Reshaping a minibinder against immunity protein 44

The target is immunity protein 44 of a Bacteroidota polymorphic toxin system, or possibly one domain of it. Its binding site spans several strands and the neighbouring helices and loops, mixing aromatic and aliphatic side chains with charged ones.

Target sequence: MIGYYLNTGDEQGSEMFSPYVWGDSGLGQLIKRRTSGKSYGSDLDLLLIKFYIEGKFSSYLPLEPKLGNYTSRSKDIGIDIAVTKELFHSRNEFERREFVVDSTLNAVELIRDKLKKKKLNIDFDALISDLNEISADYLKKKEPYGI

Starting binder, 94 residues: MSEKKFLAFGLKIVGISDSEIEQVKDVIKEKAKEFKKAKSDKAKARVIIKLVLKVIKKLGLPDDEAKFIKRIALHYVEDNYPGFAEELADEFGL

Computed backbone of the complex, before any changes:
Amino acid sequence: MIGYYLNTGDEQGSEMFSPYVWGDSGLGQLIKRRTSGKSYGSDLDLLLIKFYIEGKFSSYLPLEPKLGNYTSRSKDIGIDIAVTKELFHSRNEFERREFVVDSTLNAVELIRDKLKKKKLNIDFDALISDLNEISADYLKKKEPYGI
Amino acid sequence: MSEKKFLAFGLKIVGISDSEIEQVKDVIKEKAKEFKKAKSDKAKARVIIKLVLKVIKKLGLPDDEAKFIKRIALHYVEDNYPGFAEELADEFGL
């Protein structure tokens, strides 16, 4: 299963990302609905895409996506993506949707590359295929002012 | 950020939709009072876990969805209150 996680540390960051990730039409909700009950291999239970807004959490924000793991008793893979408020503000609403999609796809490719030596049973081809299909639906020409 | 806004934000992070959050505003209000009274990071983290569990129950979420929301909530707790997620997972049988 694929989940989204946004740890902004403040209300302004939450309001910036909420329509694109957590809103009822956000990418995170669409992914949750489309991947619910699916398996992407016996070595992956949960893939968690973590957005961190530079600021309150800057002490542990990476400049590049990195692997995270919460617990040794679960097959959870998290990836941390640092973003800035300026990066987000410089984009219109459609470009912000593209940013969230591109960040997600790039993060999954990084995880594939970093994990290839471990020979884990993870169906990255199916995962990426589903994400591309879901992302295409998310980016479909809709009213850019609707969530 | 007010306690109600912070907890509503946490529910979004673990995958509860905006419309679902509207359905559980009374739970959020109750837990915001508990969160304000919590005086340690561990106590605050515990309130978040209790909130998620009560929301899952009130919304009647399917078992497979509930499983993943609980696991995402443990990630959220560990990020905001480092060092307590595994202990609280044991406490609540997660």
């Amino acid at each position: 299963m694929i989940g989204y996680y946004l740890n902004t540390g403040d209300e302004q960051g939450s309001e910036m990302f909420s329509p694109y990730v957590w809103g009822d039409s956000g990418l995170g909700q669409l992914i949750k609905r489309r991947t619910s009950g699916k398996s992407y291999g016996s070595d992956l239970d949960l893939l968690l895409i973590k957005f961190y807004i530079e600021g309150k959490f800057s002490s542990y924000l990476p400049l590049e996506p990195k692997l995270g793991n919460y617990t040794s008793r679960s097959k959870d893979i998290g990836i941390d993506i640092a973003v800035t408020k300026e990066l987000f503000h410089s984009r219109n609403e459609f470009e912000r949707r593209e940013f969230v999609v591109d960040s997600t796809l790039n993060a999954v490719e990084l995880i594939r590359d970093k994990l290839k030596k471990k020979k884990l049973n993870i169906d990255f081809d199916a995962l990426i295929s589903d994400l591309n299909e879901i992302s295409a639906d998310y980016l479909k020409k809709k009213e850019p002012y609707g969530i | 950020m007010s306690e109600k806004k912070f907890l509503a934000f946490g529910l979004k992070i673990v995958g509860i939709s905006d419309s679902e959050i509207e359905q559980v505003k009374d739970v959020i209000k109750e837990k915001a009072k508990e969160f304000k009274k919590a005086k340690s990071d561990k106590a605050k983290a515990r309130v978040i876990i209790k909130l998620v569990l009560k929301v899952i129950k009130k919304l009647g979420l399917p078992d497979d969805e509930a499983k993943f929301i609980k696991r995402i909530a443990l990630h959220y707790v560990e990020d905001n209150y480092p060092g307590f997620a595994e202990e609280l997972a044991d406490e609540f049988g997660l």

All structures and binding effects here are computed judgments of a modelled interface, not measurements. Each mutant is built on, and compared with, the parent sequence, meaning the best design so far. Target residues are labelled as such, and all others belong to the binder.

1. The first mutant is Phe9→Arg + Ile13→Asn + Ile72→Ala. Phe9 and Ile13 both touch target Trp22, while Ile72 rests on target Leu46 and Leu48. The mutant's predicted grip is tighter than before, and it becomes the parent sequence. Arg9 lies against target Asp10 and Ser14, Asn13 hydrogen-bonds to target Leu6 and Thr8, and Ala72 makes little contact. Phe68 gains target Tyr4, Trp22 and Leu48, so the benefit may come from new hydrogen bonds, closer seating of helix 4, or both.

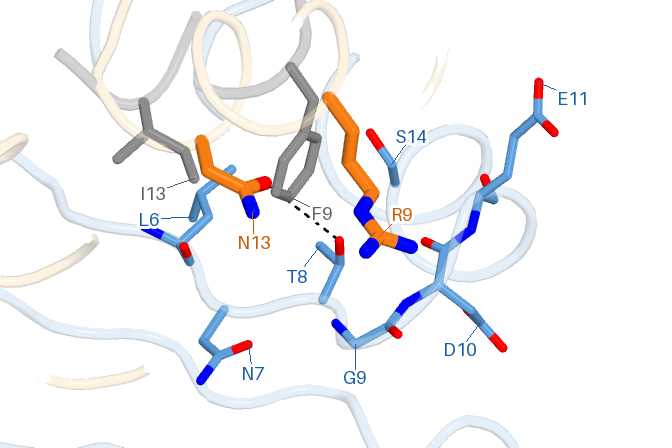
Ile13→Asn and Phe9→Arg near target Leu6, Thr8, Asp10 and Ser14, with old side chains gray, new ones orange and target residues blue. Dashes in these pictures mark polar contacts in a single prediction; only those that persist from model to model count as bonds in the text.

2. In Glu78→Ile + Asp79→Glu + Glu86→Ile, both original glutamates lie near target Tyr70, and Asp79 hydrogen-bonds to target Tyr5. With these substitutions, engagement will likely be preserved, and the parent sequence stays. Glu79 trades that bond for target Asn7, Tyr52 and Lys50, but approaches target Asp80, whose like charge may offset the gain.

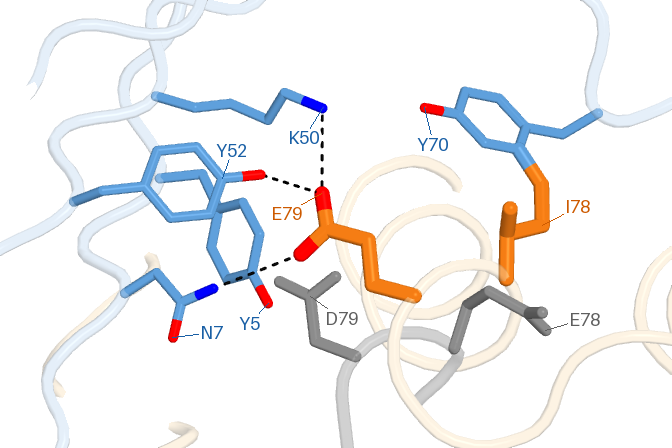
Asp79→Glu and Glu78→Ile with target Tyr5, Asn7, Lys50, Tyr52 and Tyr70.

3. Leu74→Gly + Tyr76→Arg + Asp79→Ser alters helix 4, where Leu74 touches target Tyr70 and the other two meet target Tyr5. This binder is predicted to underperform the parent sequence. Arg76 still reaches target Tyr5, but Gly74 loses contact and Ser79 lacks the hydrogen bond. Either loss could matter, as could glycine's tendency to loosen helices.

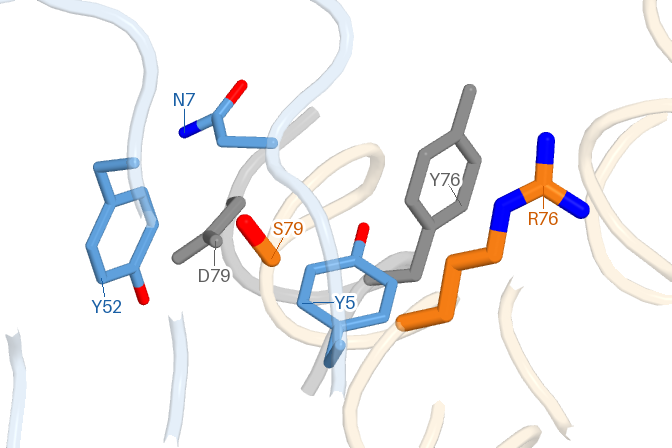
Asp79→Ser and Tyr76→Arg beside target Tyr5, Asn7 and Tyr52.

4. Next is Asn13→Gln + Ser19→Asp + Arg71→Lys. Asn13 bonds to the backbone of target Leu6, Ser19 grazes target Asp24, and Arg71 bonds to target Ser74 and Asp76. The modelled interaction is weakened. Gln13 keeps the backbone pairing but loses the side-chain bond to target Leu6, while Lys71 pairs with target Asp45 and Asp76 but releases target Ser74. Side-chain geometry may therefore matter even when the chemistry is similar.

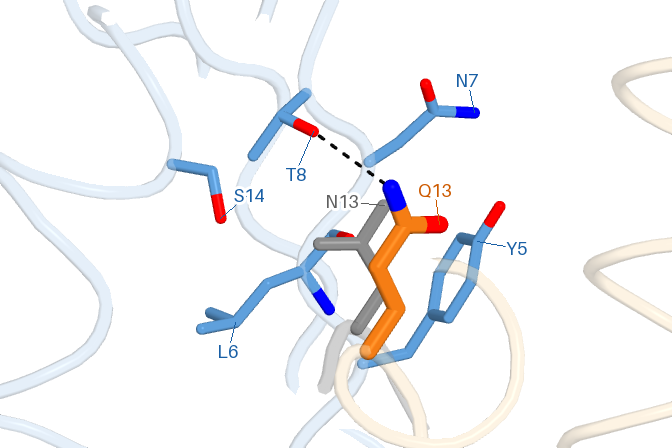
Asn13→Gln near target Leu6, Thr8 and Ser14.

5. Ser19→His + Phe68→Glu + Ala85→Phe replaces a peripheral serine, a ring nestled among target Met1, Gly3, Tyr4, Trp22, Leu46 and Leu48, and an alanine on target Tyr70. The computed grip is looser. Glu68 reaches target Lys32 but abandons the aromatic and leucine partners. A charge probably suits this hydrophobic patch poorly, whatever Phe85 gains by touching target Thr71.

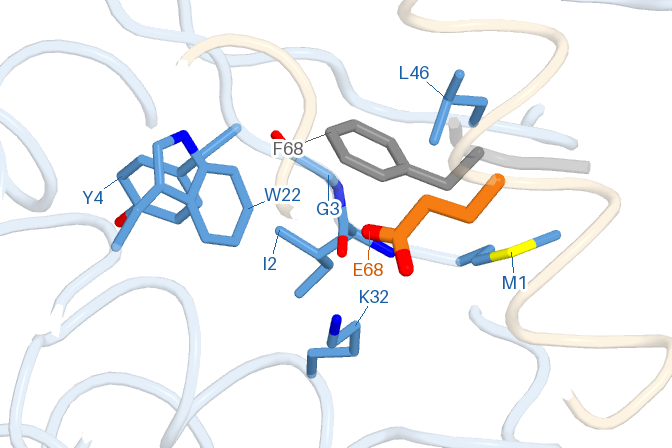
Phe68→Glu among target Met1, Gly3, Trp22, Lys32 and Leu46.

6. Gly15→Tyr + Phe68→Val + Arg71→Ser changes the same ring, a loop glycine skimming target Gln29 and Lys32, and the arginine paired with target Asp76. Engagement is expected to be impaired. Tyr15 adds contacts around target Tyr4, but Val68 retains only target Met1, Ser71 offers a hydrogen bond in place of the salt bridge, and Asn13 loses its backbone pairing. These losses plausibly outweigh the additions.

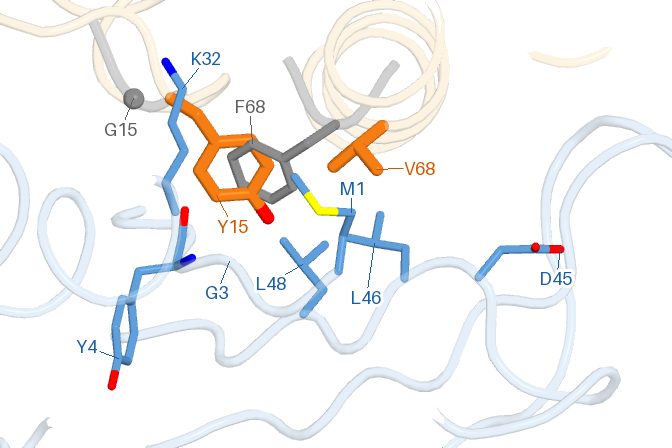
Gly15→Tyr and Phe68→Val with target Met1, Tyr4, Lys32 and Leu46.

7. In Val14→Ile + Ser17→Gln + Gly93→Arg, the valine touches target Tyr5, the serine brushes target Trp22, and the glycine has no lasting partner. The binder is predicted to match the parent sequence, which is retained. Gln17 bonds to the backbone of target Trp22 while Ile14 leaves target Tyr5, perhaps an even exchange.

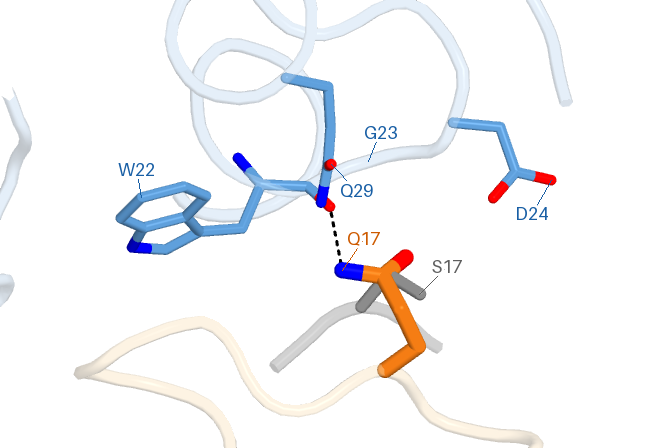
Ser17→Gln beside target Trp22, Asp24 and Gln29.

8. Lys12→Ile + Lys67→His + Ala72→Ile replaces residues in faint contact with target Trp22, Asp45 and Tyr5, respectively. The computed interaction is weakened. Ile12 meets target Trp22 and Ile72 meets target Tyr5 and Leu48, yet Phe68 loses target Tyr4 and Trp22. This partly reverses mutant 1, suggesting that bulk at position 72 keeps residue 68 from settling in.

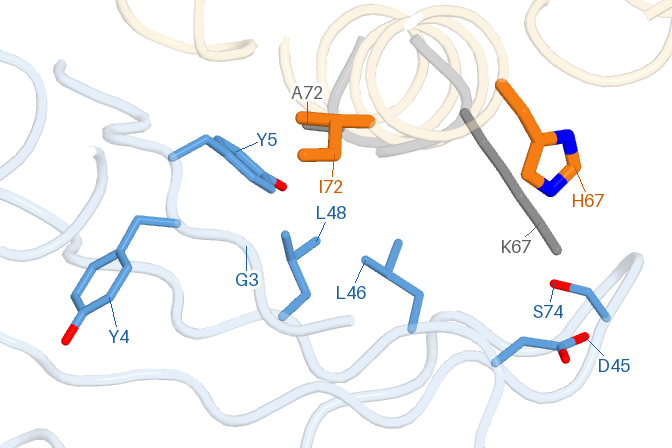
Ala72→Ile and Lys67→His near target Tyr5, Asp45 and Leu48.

9. Before Asp64→Thr + Arg71→Leu + Glu78→Trp, Asp64 bonds to target Ser36 and Gly37, Arg71 to target Ser74 and Asp76, and Glu78 leans on target Tyr70. The mutant's predicted grip is looser. Leu71 lies against target Leu46 and Leu48, and Trp78 stays on target Tyr70, but the polar bonds from positions 64 and 71 vanish. Hydrophobic contact apparently does not replace them.

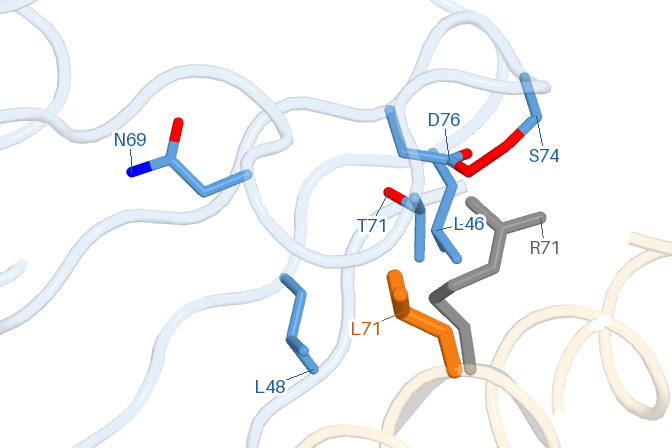
Arg71→Leu with target Leu46, Leu48, Ser74 and Asp76.

10. Lys12→Ile + Asp64→Met + His75→Ser revisits the lightly engaged lysine and the loop-bonding aspartate, and replaces a histidine touching target Tyr5, Leu48, Lys50 and Tyr70. Engagement is predicted to be impaired. Met64 exchanges hydrogen bonds for contact with target Met1, and Ser75 bonds to target Lys50 but leaves target Leu48. Either trade could be responsible.

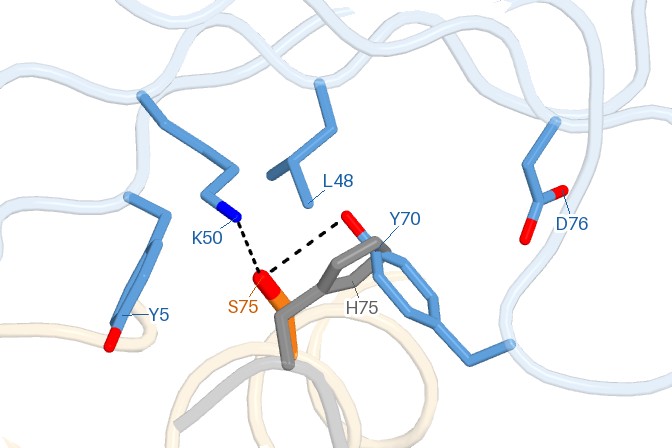
His75→Ser among target Tyr5, Leu48, Lys50 and Tyr70.

11. In Ser19→Arg + Glu65→Arg + Phe68→Leu, the serine sits near target Asp24, the glutamate against target Lys32, and the ring in the hydrophobic patch. The binder is predicted to fall far short of the parent sequence. Arg19 finds no stable partner, Leu68 keeps much of the patch, and Arg65 puts positive charge beside target Lys32. Repulsion is a plausible cause, though it is not tested alone.

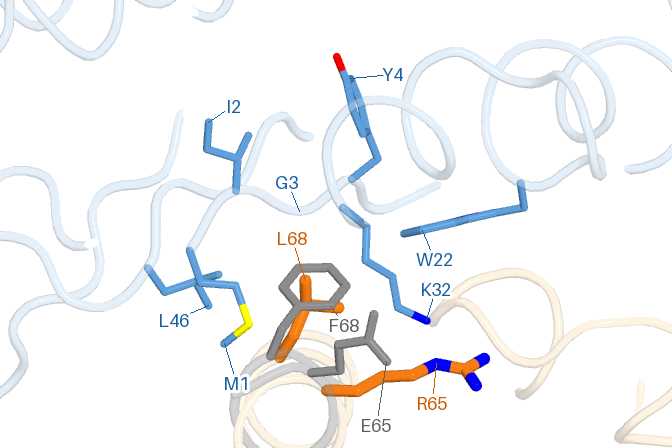
Phe68→Leu and Glu65→Arg near target Met1, Trp22, Lys32 and Leu46.

12. Phe68→Leu + Ala72→Gly + Leu74→Arg changes that ring again, along with the alanine grazing target Tyr5 and the leucine on target Tyr70. The modelled interaction is greatly strengthened, and this becomes the parent sequence. Leu68 touches target Met1, Gly3, Trp22 and Leu46, Arg74 has no lasting partner, and Asp18 and Ser19 gain backbone bonds to target Asp24. Gly72 may permit closer seating, but other contacts are lost, and the size of the gain is not readily explained. Since mutant 11 also has Leu68, that substitution alone guarantees nothing.

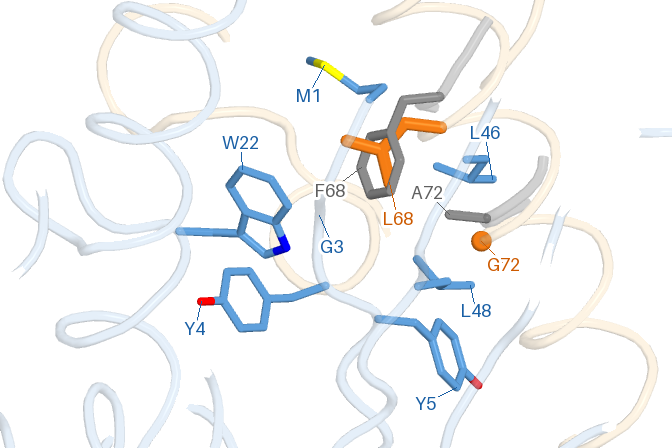
Phe68→Leu and Ala72→Gly with target Met1, Gly3, Tyr5, Trp22 and Leu46.

13. In Val14→Ile + Lys67→Ser + Leu68→Ala, the valine rests on target Tyr5, the lysine now bonds to target Asp45 and Ser74, and the leucine covers the patch. The predicted grip is far looser. Ile14 keeps its partner, but Ser67 disengages and Ala68 hardly reaches the surface, so the two shortened side chains are the likely cause.

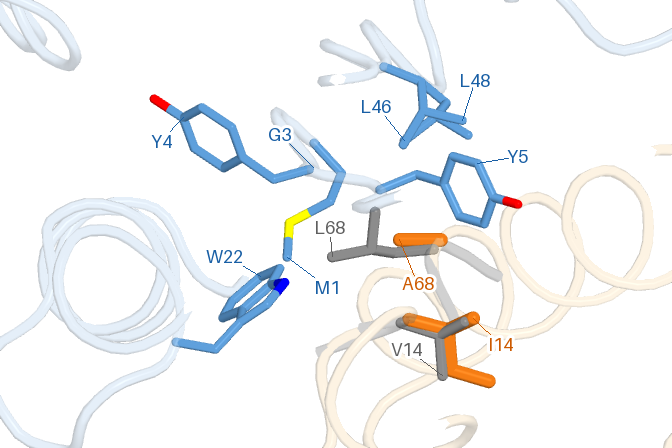
Leu68→Ala and Val14→Ile beside target Met1, Tyr5, Trp22 and Leu46.

14. Ile16→Tyr + Ser19→Lys + His75→Tyr alters a loop residue brushing target Trp22, a serine now bonded to target Asp24, and the histidine against target Tyr5 and Lys50. Engagement is expected to be impaired. Tyr16 stays marginal and Tyr75 adds target Leu48, whereas Lys19 loses the serine's hydrogen bonds, which may account for the decline.

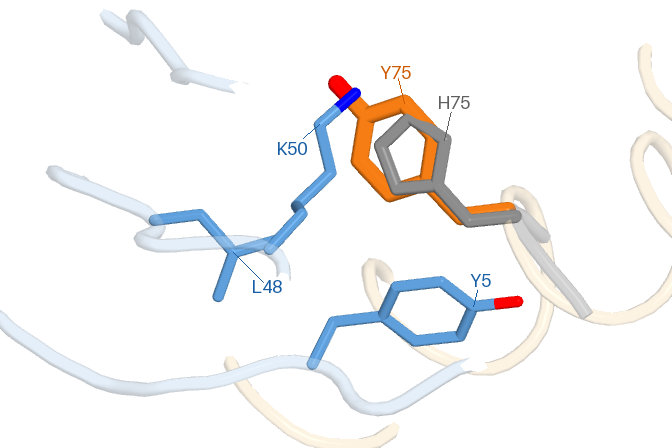
His75→Tyr with target Tyr5, Leu48 and Lys50.

15. Before Ser19→Gly + Gly72→Asn + Asp79→Glu, Ser19 bonds to target Asp24, Gly72 skims target Tyr5, and Asp79 bonds to target Tyr5 and Asn7. The binder is predicted to underperform the parent sequence by a wide margin. Asn72 and Glu79 add bonds to target Tyr4 and Tyr52, respectively, but Leu68 loses target Trp22. Glu79 was tolerated in mutant 2, so suspicion falls on crowding at position 72 or the missing Ser19 hydroxyl.

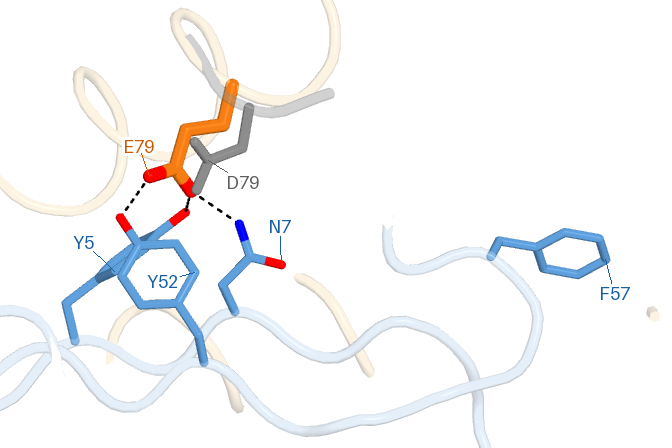
Asp79→Glu near target Tyr5, Asn7, Tyr52 and Phe57.

16. Glu20→Leu + Glu65→Lys + Tyr76→Phe replaces two acids contacting target Lys32 and a ring on target Tyr5. The computed interaction is greatly weakened. Phe76 keeps the tyrosine's contacts, but Leu20 loses the salt bridge and Lys65 scarcely meets the target. As in mutant 11, target Lys32 seems to prefer acidic neighbours.

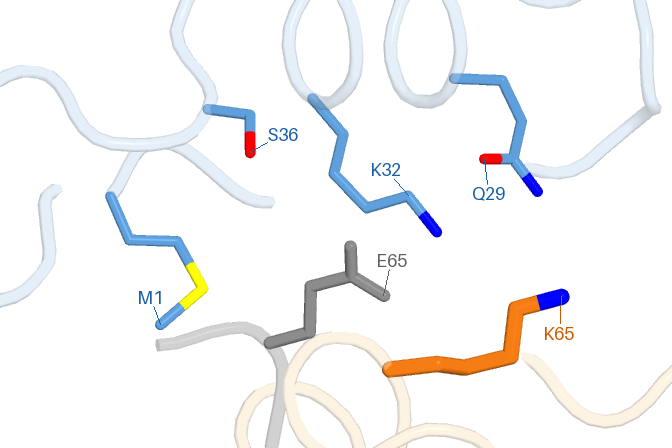
Glu65→Lys beside target Met1, Gln29, Lys32 and Ser36.

17. In Arg9→Lys + Asn13→Tyr + Ser19→Met, the arginine forms salt bridges with target Glu11 and Glu15, the asparagine pairs with target Leu6, and the serine bonds to target Asp24. The predicted grip is much looser. Tyr13 keeps the backbone pairing and adds packing, but Lys9 and Met19 give up their predecessors' polar bonds, probably at considerable cost.

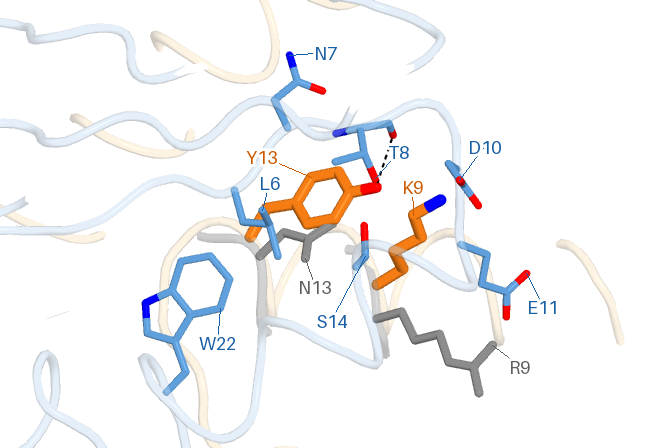
Asn13→Tyr and Arg9→Lys with target Leu6, Glu11 and Ser14.

The best design overall is mutant 12, predicted to bind far better than the start, with a confidently modelled interface. It carries Phe9→Arg + Ile13→Asn + Phe68→Leu + Ile72→Gly + Leu74→Arg.

Final sequence: MSEKKFLARGLKNVGISDSEIEQVKDVIKEKAKEFKKAKSDKAKARVIIKLVLKVIKKLGLPDDEAKLIKRGARHYVEDNYPGFAEELADEFGL

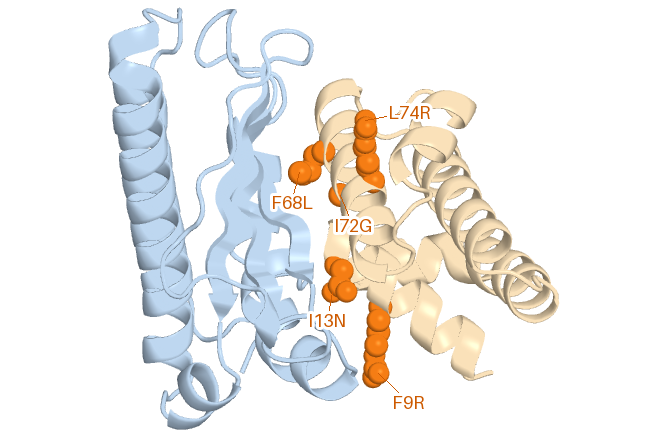
The final complex, with the target pale blue, the binder pale orange and side chains that differ from the start as orange spheres.

Because substitutions always come in groups, each position's preference is an inference. On helix 4, the predictions favor leucine or phenylalanine at 68 against target Met1, Trp22 and Leu46, together with a very small residue at 72. Around them, they favor keeping Lys67 and Arg71 opposite target Asp45 and Asp76, and His75, Tyr76 and an acid at 79 near target Tyr5. Elsewhere they favor Arg9 by target Glu11 and Glu15, Asn13 along target Leu6, Ser19 at target Asp24, and acids at 20 and 65 beside target Lys32. They disfavor a short or charged residue at 68, positive charge at 65, and bulk at 72, even when that bulk makes new contacts of its own.